# A minibinder against the strands and loops of MazF

The binder covered a surface of strands, loops and a short helical stretch on MazF, the toxin of the bacterial MazE/MazF system. All structures and binding outcomes here were predicted by computation, and none was measured in an assay.

Target sequence: MKEGNIILTPIPQANGEIKNRPALILKEMPKYQAFLVCGISTQLKQYISNFDEIVSPNNDDFESSGLVSQSVIRLSFLTVITRNSIIGSIGAISTERHQRLLNNLSQYLVQSRK

Starting binder, 65 residues: MSPSRRLENGLEKLRRSPAARKNPELAREGIRAARRFARAKYKSDEERAEAAIAAYEKIFELLRQ

Structure prediction before any mutation:
């Protein structure tokens, strides 16, 4: 499992069910075989401009991503998971997209306190 | 690589796994499931994504045999 991979992993839903969902590995944590991941959704209304990214069929990394439909990579839907919870990798996004997402998240996180 | 090619790569891994050698019919079931996904028509992006997840789940389950 590598940073930039799109994986299938159990994620708790709002209704309390746990479902296997696609997620993006944003960063490997320093220790403990753990990964910071964010959720992926086909509900394009969830897109947050200048923050999230949409992976569309006409994008160069759509084929390599393993996604089958236009999808939102949701940077506000974060969790840390262990390697043991990962069911498998279905693909990867481009290095350029991965870096943009990391830049967007890091810039948000270091904004002055409200 | 296309989403169908990703599924086909998972299938090839399955064909070479110890589980496939012990139970070739189980491996063929995985191949048929992925091919059904690739041939099906879906009314929405959400429906297609859910079907792809189910196909990936089946492949990963079989690879763990």
């Amino acid at each position: 499992m590598k940073e930039g991979n799109i994986i299938l992993t159990p994620i708790p839903q709002a209704n309390g069910e746990i479902k296997n969902r696609p997620a993006l590995i944003l960063k490997e944590m320093p220790k403990y075989q753990a990964f910071l991941v964010c959720g992926i959704s086909t509900q394009l209304k969830q897109y947050i401009s200048n923050f999230d990214e949409i992976v569309s069929p006409n994008n160069d990394d759509f084929e390599s991503s393993g996604l089958v439909s236009q999808s939102v990579i949701r940077l506000s839907f974060l969790t840390v998971i262990t390697r043991n919870s990962i069911i498998g990798s279905i693909g990867a996004i481009s290095t350029e997209r991965h870096q943009r997402l990391l830049n967007n998240l890091s810039q948000y996180l270091v904004q002055s306190r409200k | 690589m296309s989403p169908s090619r990703r599924l086909e790569n998972g299938l090839e891994k399955l064909r070479r796994s110890p589980a496939a050698r012990k139970n070739p019919e189980l491996a063929r079931e995985g191949i048929r499931a992925a091919r059904r996904f690739a041939r099906a028509k879906y009314k929405s992006d959400e429906e297609r994504a859910e079907a792809a997840i189910a196909a990936y789940e089946k492949i990963f389950e079989l690879l763990r045999q």

Binder helix 4 set I53, Y56 and F60 against a largely nonpolar target patch around L8, P22 and I90. Binder F37 and A52 met target V68, while binder E50 paired with target R21. Each variant was made by mutating the best design so far.

## The strand patch and the binder's N-terminus

The variant bearing M to Y at position 1 and F to T at position 60 was predicted to stick far worse than the starting design. M1 had contacted target E63, and F60 had covered target L8, I87, G88 and I90. No reliable pose emerged. A small, polar threonine may have left that patch uncovered, though neither mutation was tested alone.

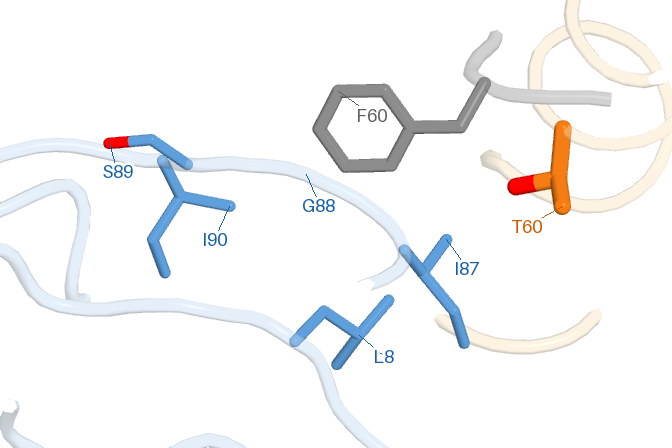
F to T at position 60, overlaid on the earlier pose, with the old side chain gray, the new one orange and target L8, I87, G88 and I90 blue. Dashes in these pictures mark polar contacts in a single prediction; the text counts only contacts that most of the models share.

Following M to R at position 1 and A to V at position 49, predicted binding was far weaker. M1 had lain against target E63 and made a backbone hydrogen bond to it, while A49 had only grazed target T42, V68 and S69. Branched valine suits helices less well than alanine, but without a dependable pose the cause stayed open.

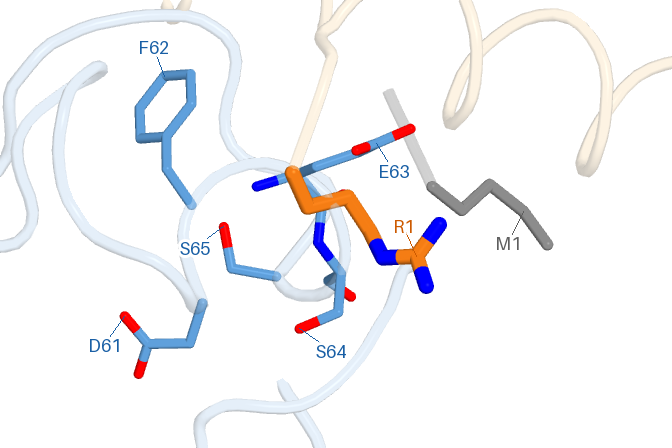
M to R at position 1, overlaid on the earlier pose beside target residues D61 to S65.

With M to Q at position 1, S to P at position 2 and N to H at position 23, the computed interface was far poorer. Besides M1, S2 had lightly touched target E63, whereas N23 had no regular partner. The variant could not be placed with confidence. Proline restricts the backbone and might have disturbed the terminus.

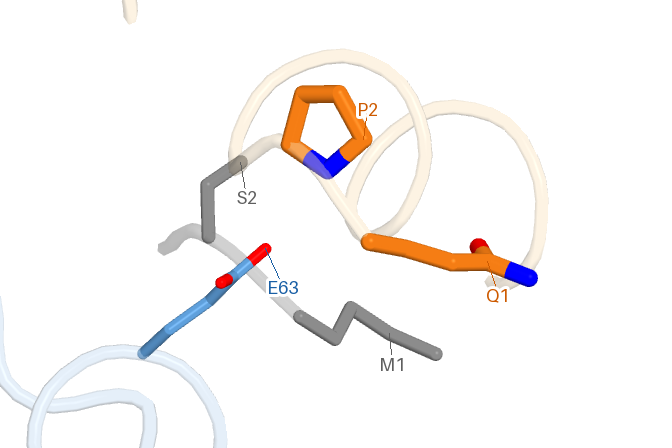
M to Q at position 1 and S to P at position 2, overlaid on the earlier pose beside target E63.

Against the starting design, E to N at position 46 with I to S at position 53 lost heavily on predicted binding. E46 had merely brushed target T42, but I53 had rested on target L8 and P22. Losing that nonpolar bulk seemed the likelier cause, although the pose was too uncertain to confirm it.

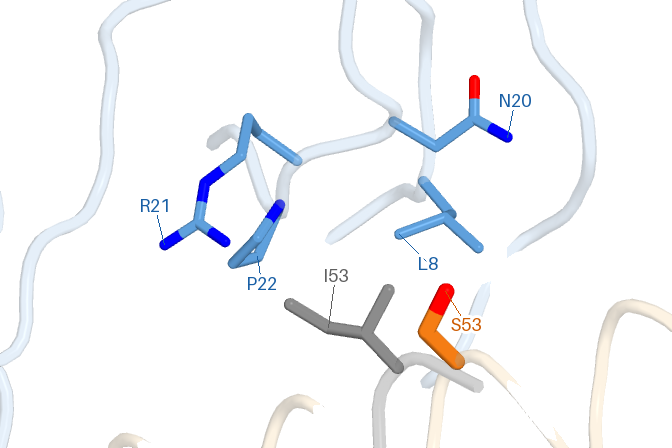
I to S at position 53, overlaid on the earlier pose near target L8, N20, R21 and P22.

## The target loops at T42 and V68, and their surroundings

Once S to N at position 4 and A to Q at position 49 were introduced, the design became a tighter predicted binder. Q49 packed against target T42, which alanine had scarcely reached, and position 4 gained a faint contact with target V68. Binder R48 loosened from that valine. Glutamine's reach may have helped, but the credit belonged to the pair, and both were carried forward.

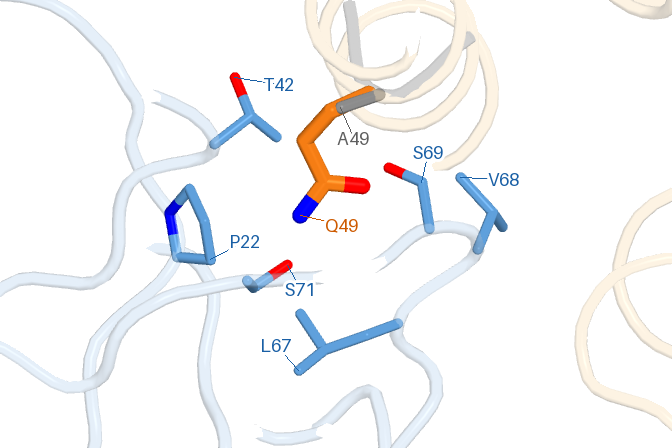
A to Q at position 49, near target T42, V68, S69 and S71.

R to D at position 48 with F to M at position 60 was predicted to strongly disfavor complex formation. R48 had only skimmed target V68, whereas F60 had spanned the strand patch. No trustworthy pose remained. Flexible methionine may have been a poor substitute for a flat ring, though the charge reversal could also have mattered.

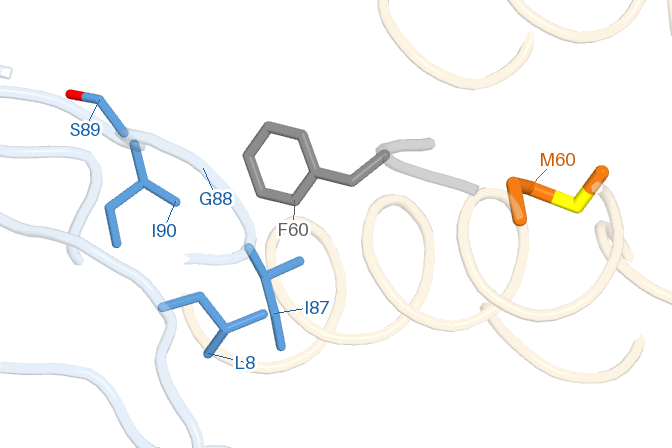
F to M at position 60, overlaid on the earlier pose near target L8, I87, G88 and I90.

The variant carrying R to Q at position 6, D to S at position 45 and E to N at position 46 was expected to stick less well than the best design so far. Position 6 traded a hydrogen bond to the target's E63 backbone for packing against target G66, I90 and G91. S45 kept target T42 but lost S69, and N46 lacked the glutamate's hydrogen bond to target Q43. The new packing apparently did not repay those losses.

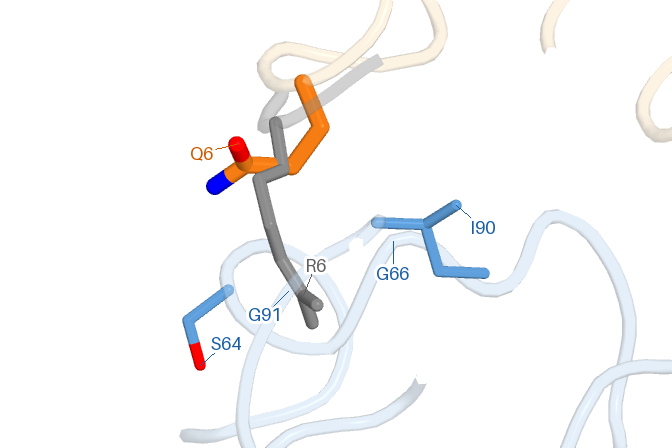
R to Q at position 6, near target S64, G66, I90 and G91, with the old binder overlaid on the new pose.

After R to K at position 6 and Q to D at position 49, the binder was modelled to bind far less tightly. D49 formed a salt bridge with target R21 and hydrogen bonds with target T42, while K6 reached the backbone of target N58 and N59. The pose shifted, and binder E50 and D45 lost target R21 and S69, respectively. The new acid may have competed with E50 for the same arginine.

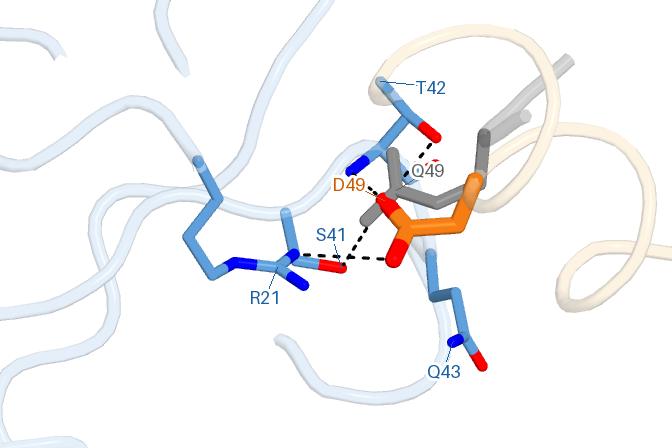
Q to D at position 49, near target R21, T42 and Q43, with the old binder overlaid on the new pose.

## Target R21 and the middle of binder helix 4

For S to Y at position 2 with E to Y at position 50, the predicted interface was worse. Y2 lost the serine's backbone hydrogen bond to target E63. Y50 lay against target K19 and R21 but, being neutral, could not keep the salt bridge. These basic residues probably suited an acid better.

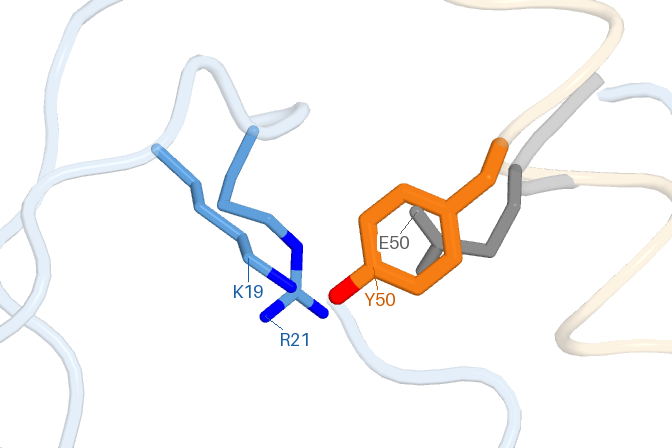
E to Y at position 50, beside target K19 and R21.

Compared with the best design so far, Q to N at position 49 with Y to Q at position 56 lost badly on computed binding. Q49 had contacted target T42, and Y56 had both leaned on target I90 and hydrogen-bonded to the target's G66 backbone. The shorter replacements may have fallen short of these partners, but no convincing pose was found.

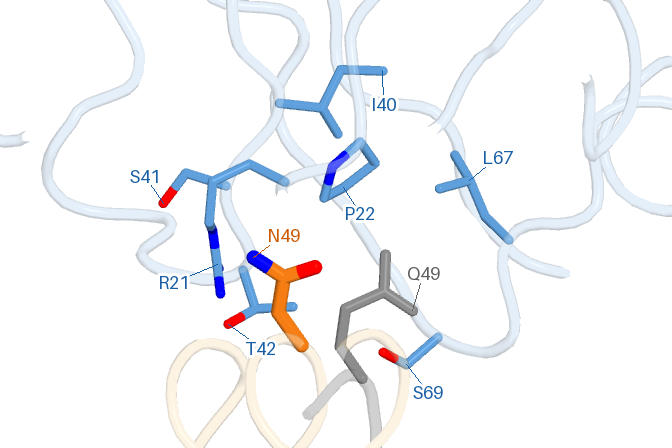
Q to N at position 49, overlaid on the earlier pose near target R21, P22, T42 and S69.

With L to K at position 7 and E to L at position 50 in place, the design became a far weaker predicted binder. Its placement was uncertain. Leucine could not replace the charge pairing with target R21, and lysine put a charge where L7 had grazed target V68. Either could have contributed.

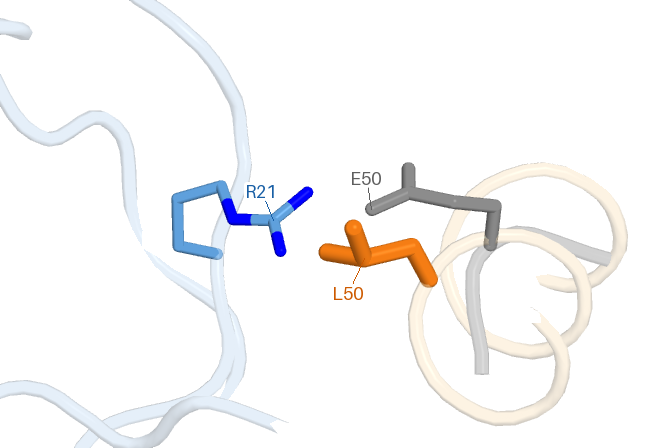
E to L at position 50, overlaid on the earlier pose beside target R21.

## Binder helices 1 and 4 along the target surface

Together, R to M at position 6, R to E at position 35 and K to E at position 41 were predicted to favor complex formation. None of the new residues held a steady target contact, and position 6 lost its hydrogen bond to the target's E63 backbone. However, binder R5 gained a salt bridge to that glutamate, and binder N9 and R48 settled against target I90 and V68, respectively. The benefit may therefore have been indirect. All three mutations were kept.

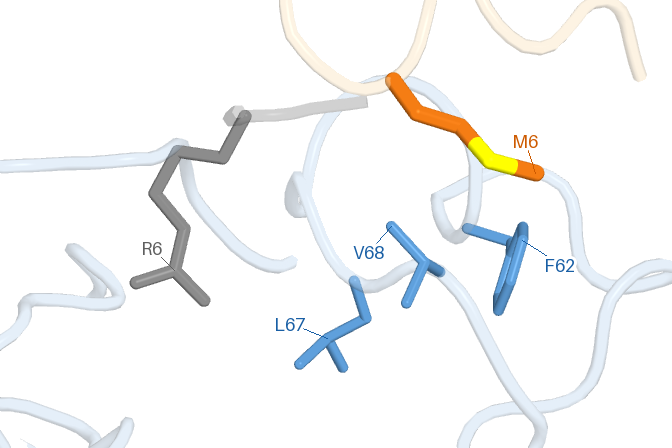
R to M at position 6, with target F62, L67 and V68, and the old binder overlaid on the new pose.

The variant bearing G to L at position 10 and G to Q at position 30 was predicted to hold the target less well. Neither glycine had a lasting contact. L10 just reached target S89, and Q30 found no partner. Binder M6 gained packing on target S64, G66 and I90, while binder N9, I53 and Y56 each lost some. These contacts did not clearly explain the decline.

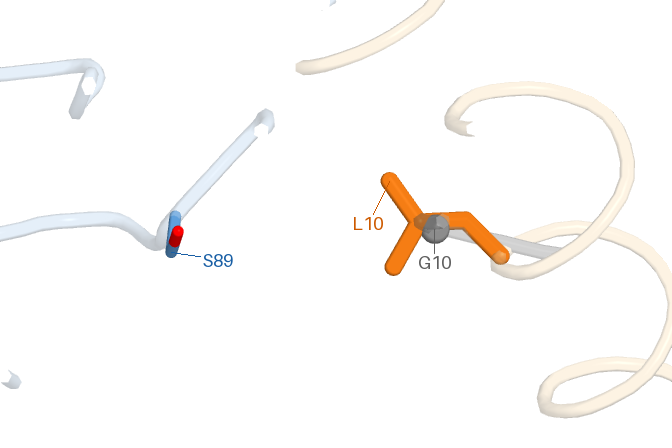
G to L at position 10, beside target S89.

Following G to L at position 10 and E to D at position 50, the binder was expected to bind more tightly. L10 again brushed target S89, and D50 preserved the salt bridge to target R21. Binder D45 regained its backbone hydrogen bond to target S69, and binder Q49 bonded to the target's V68 backbone. Since the previous variant also had L10, the difference lay in adding D50, retaining G30, or both. The shorter acid perhaps seated helix 4 better. Both mutations were carried forward.

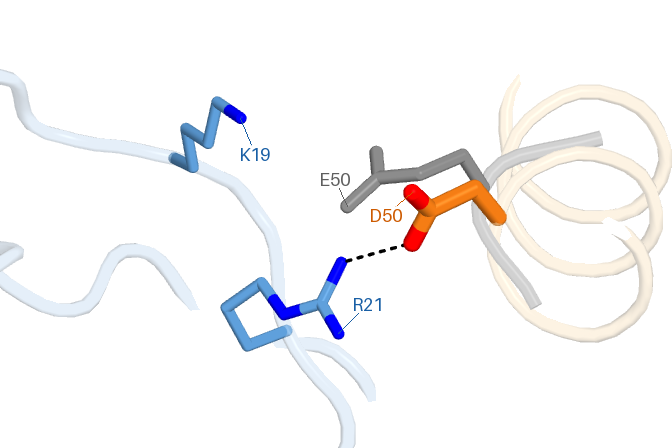
E to D at position 50, beside target K19 and R21.

The modelled interface for M to Q at position 1 with M to K at position 6 was worse than that of the best design so far. Position 1 had no stable contact before or after. K6 hydrogen-bonded to the target's S64 backbone but lost methionine's packing on target G66, and binder R5 no longer lay against target E63. Another positive charge beside R5 may have been unhelpful.

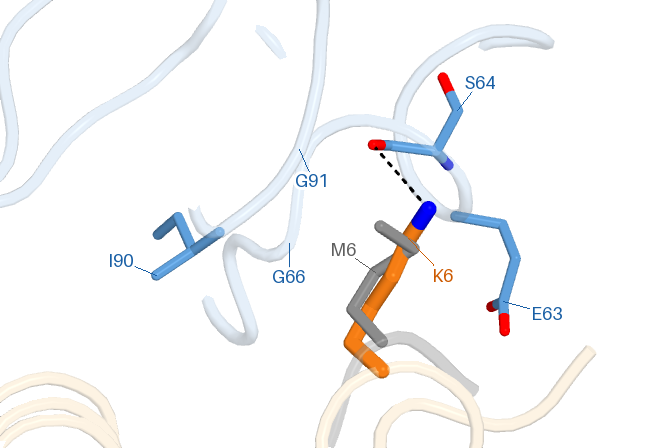
M to K at position 6, near target E63, S64, G66 and I90.

Against the best design so far, L to F at position 10, D to S at position 45 and A to I at position 52 lost by a wide margin on predicted binding. F10 still only grazed target S89. S45 lost target S69, and binder Q49 lost its hydrogen bonds to the backbone of target V68 and S69. I52 still met target V68, so its bulk may have held that loop away from the helix.

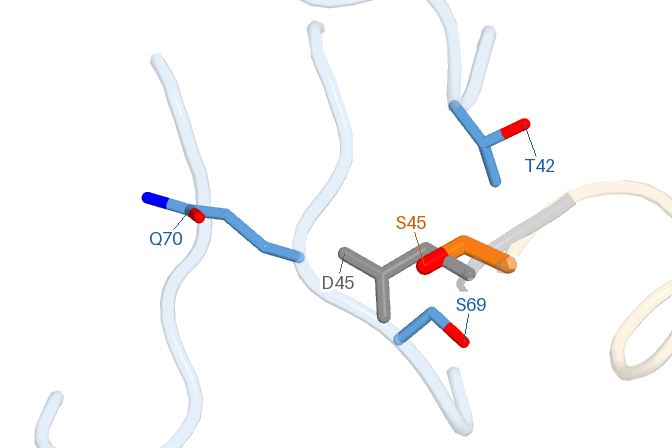
D to S at position 45, near target T42, S69 and Q70.

Once M to L at position 6 and Y to L at position 56 were introduced, predicted binding weakened. Position 6 moved from target S64 and G66 to I90. L56 hardly reached target L8 and I90 and had no hydroxyl for the target's G66 backbone. Binder D45 and Q49 also lost hydrogen bonds to that loop, suggesting a looser fit along it.

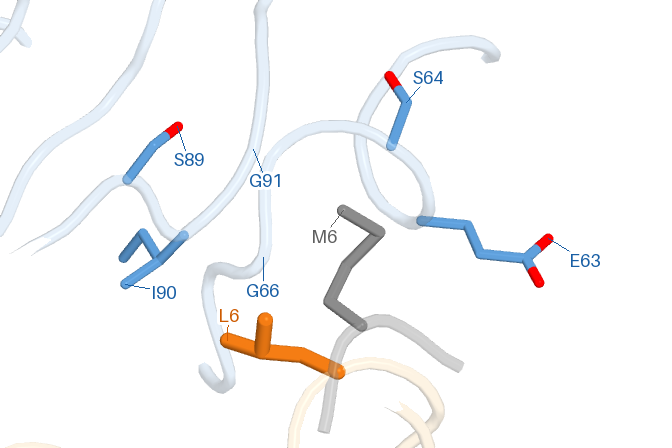
M to L at position 6, near target S64, G66 and I90.

## The whole interface

The best design overall was predicted to bind far better than the start, with a confidently modelled interface. It carried N4, M6, L10, E35, E41, Q49 and D50.

Final sequence: MSPNRMLENLLEKLRRSPAARKNPELAREGIRAAERFARAEYKSDEERQDAAIAAYEKIFELLRQ

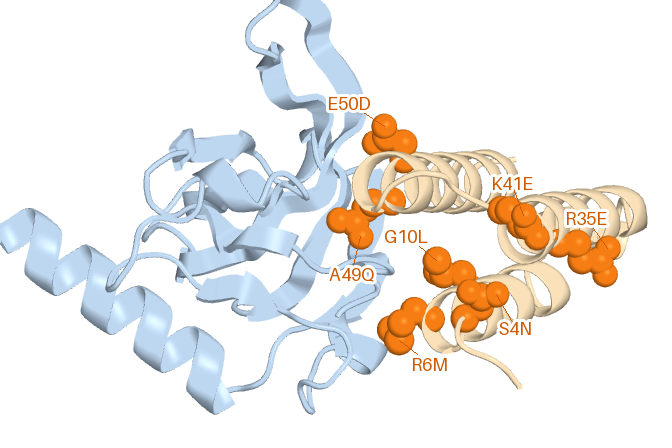
The final complex, with the target pale blue, the binder pale orange and the side chains changed from the start as orange spheres.

Because mutations came in groups, the preferences at single positions remained inferences. The predictions favored an interface carried by binder helix 4, with large nonpolar side chains over the target's strands: I53 on target L8 and P22, and F60 on target L8, I87, G88 and I90. Tyrosine at position 56 supplied both a ring for target I90 and a hydroxyl for the target's G66 backbone.

Around that core, they favored an acid at position 50 for target R21, D45 for target T42 and S69, and a long, neutral Q49 that hydrogen-bonded to target V68, S69 and S71. Binder E57 met target N20, and a small A52 joined F37 and R48 around target V68. On helix 1, R5 paired with target E63, and M6 lay over target S64 and G66.

The predictions went against variants that shrank binder positions 53, 56 or 60, removed the acid at 45 or 50, added an acid at 49, enlarged 52, or placed lysine at 6. New contacts were no assurance of better predicted binding when established ones were lost.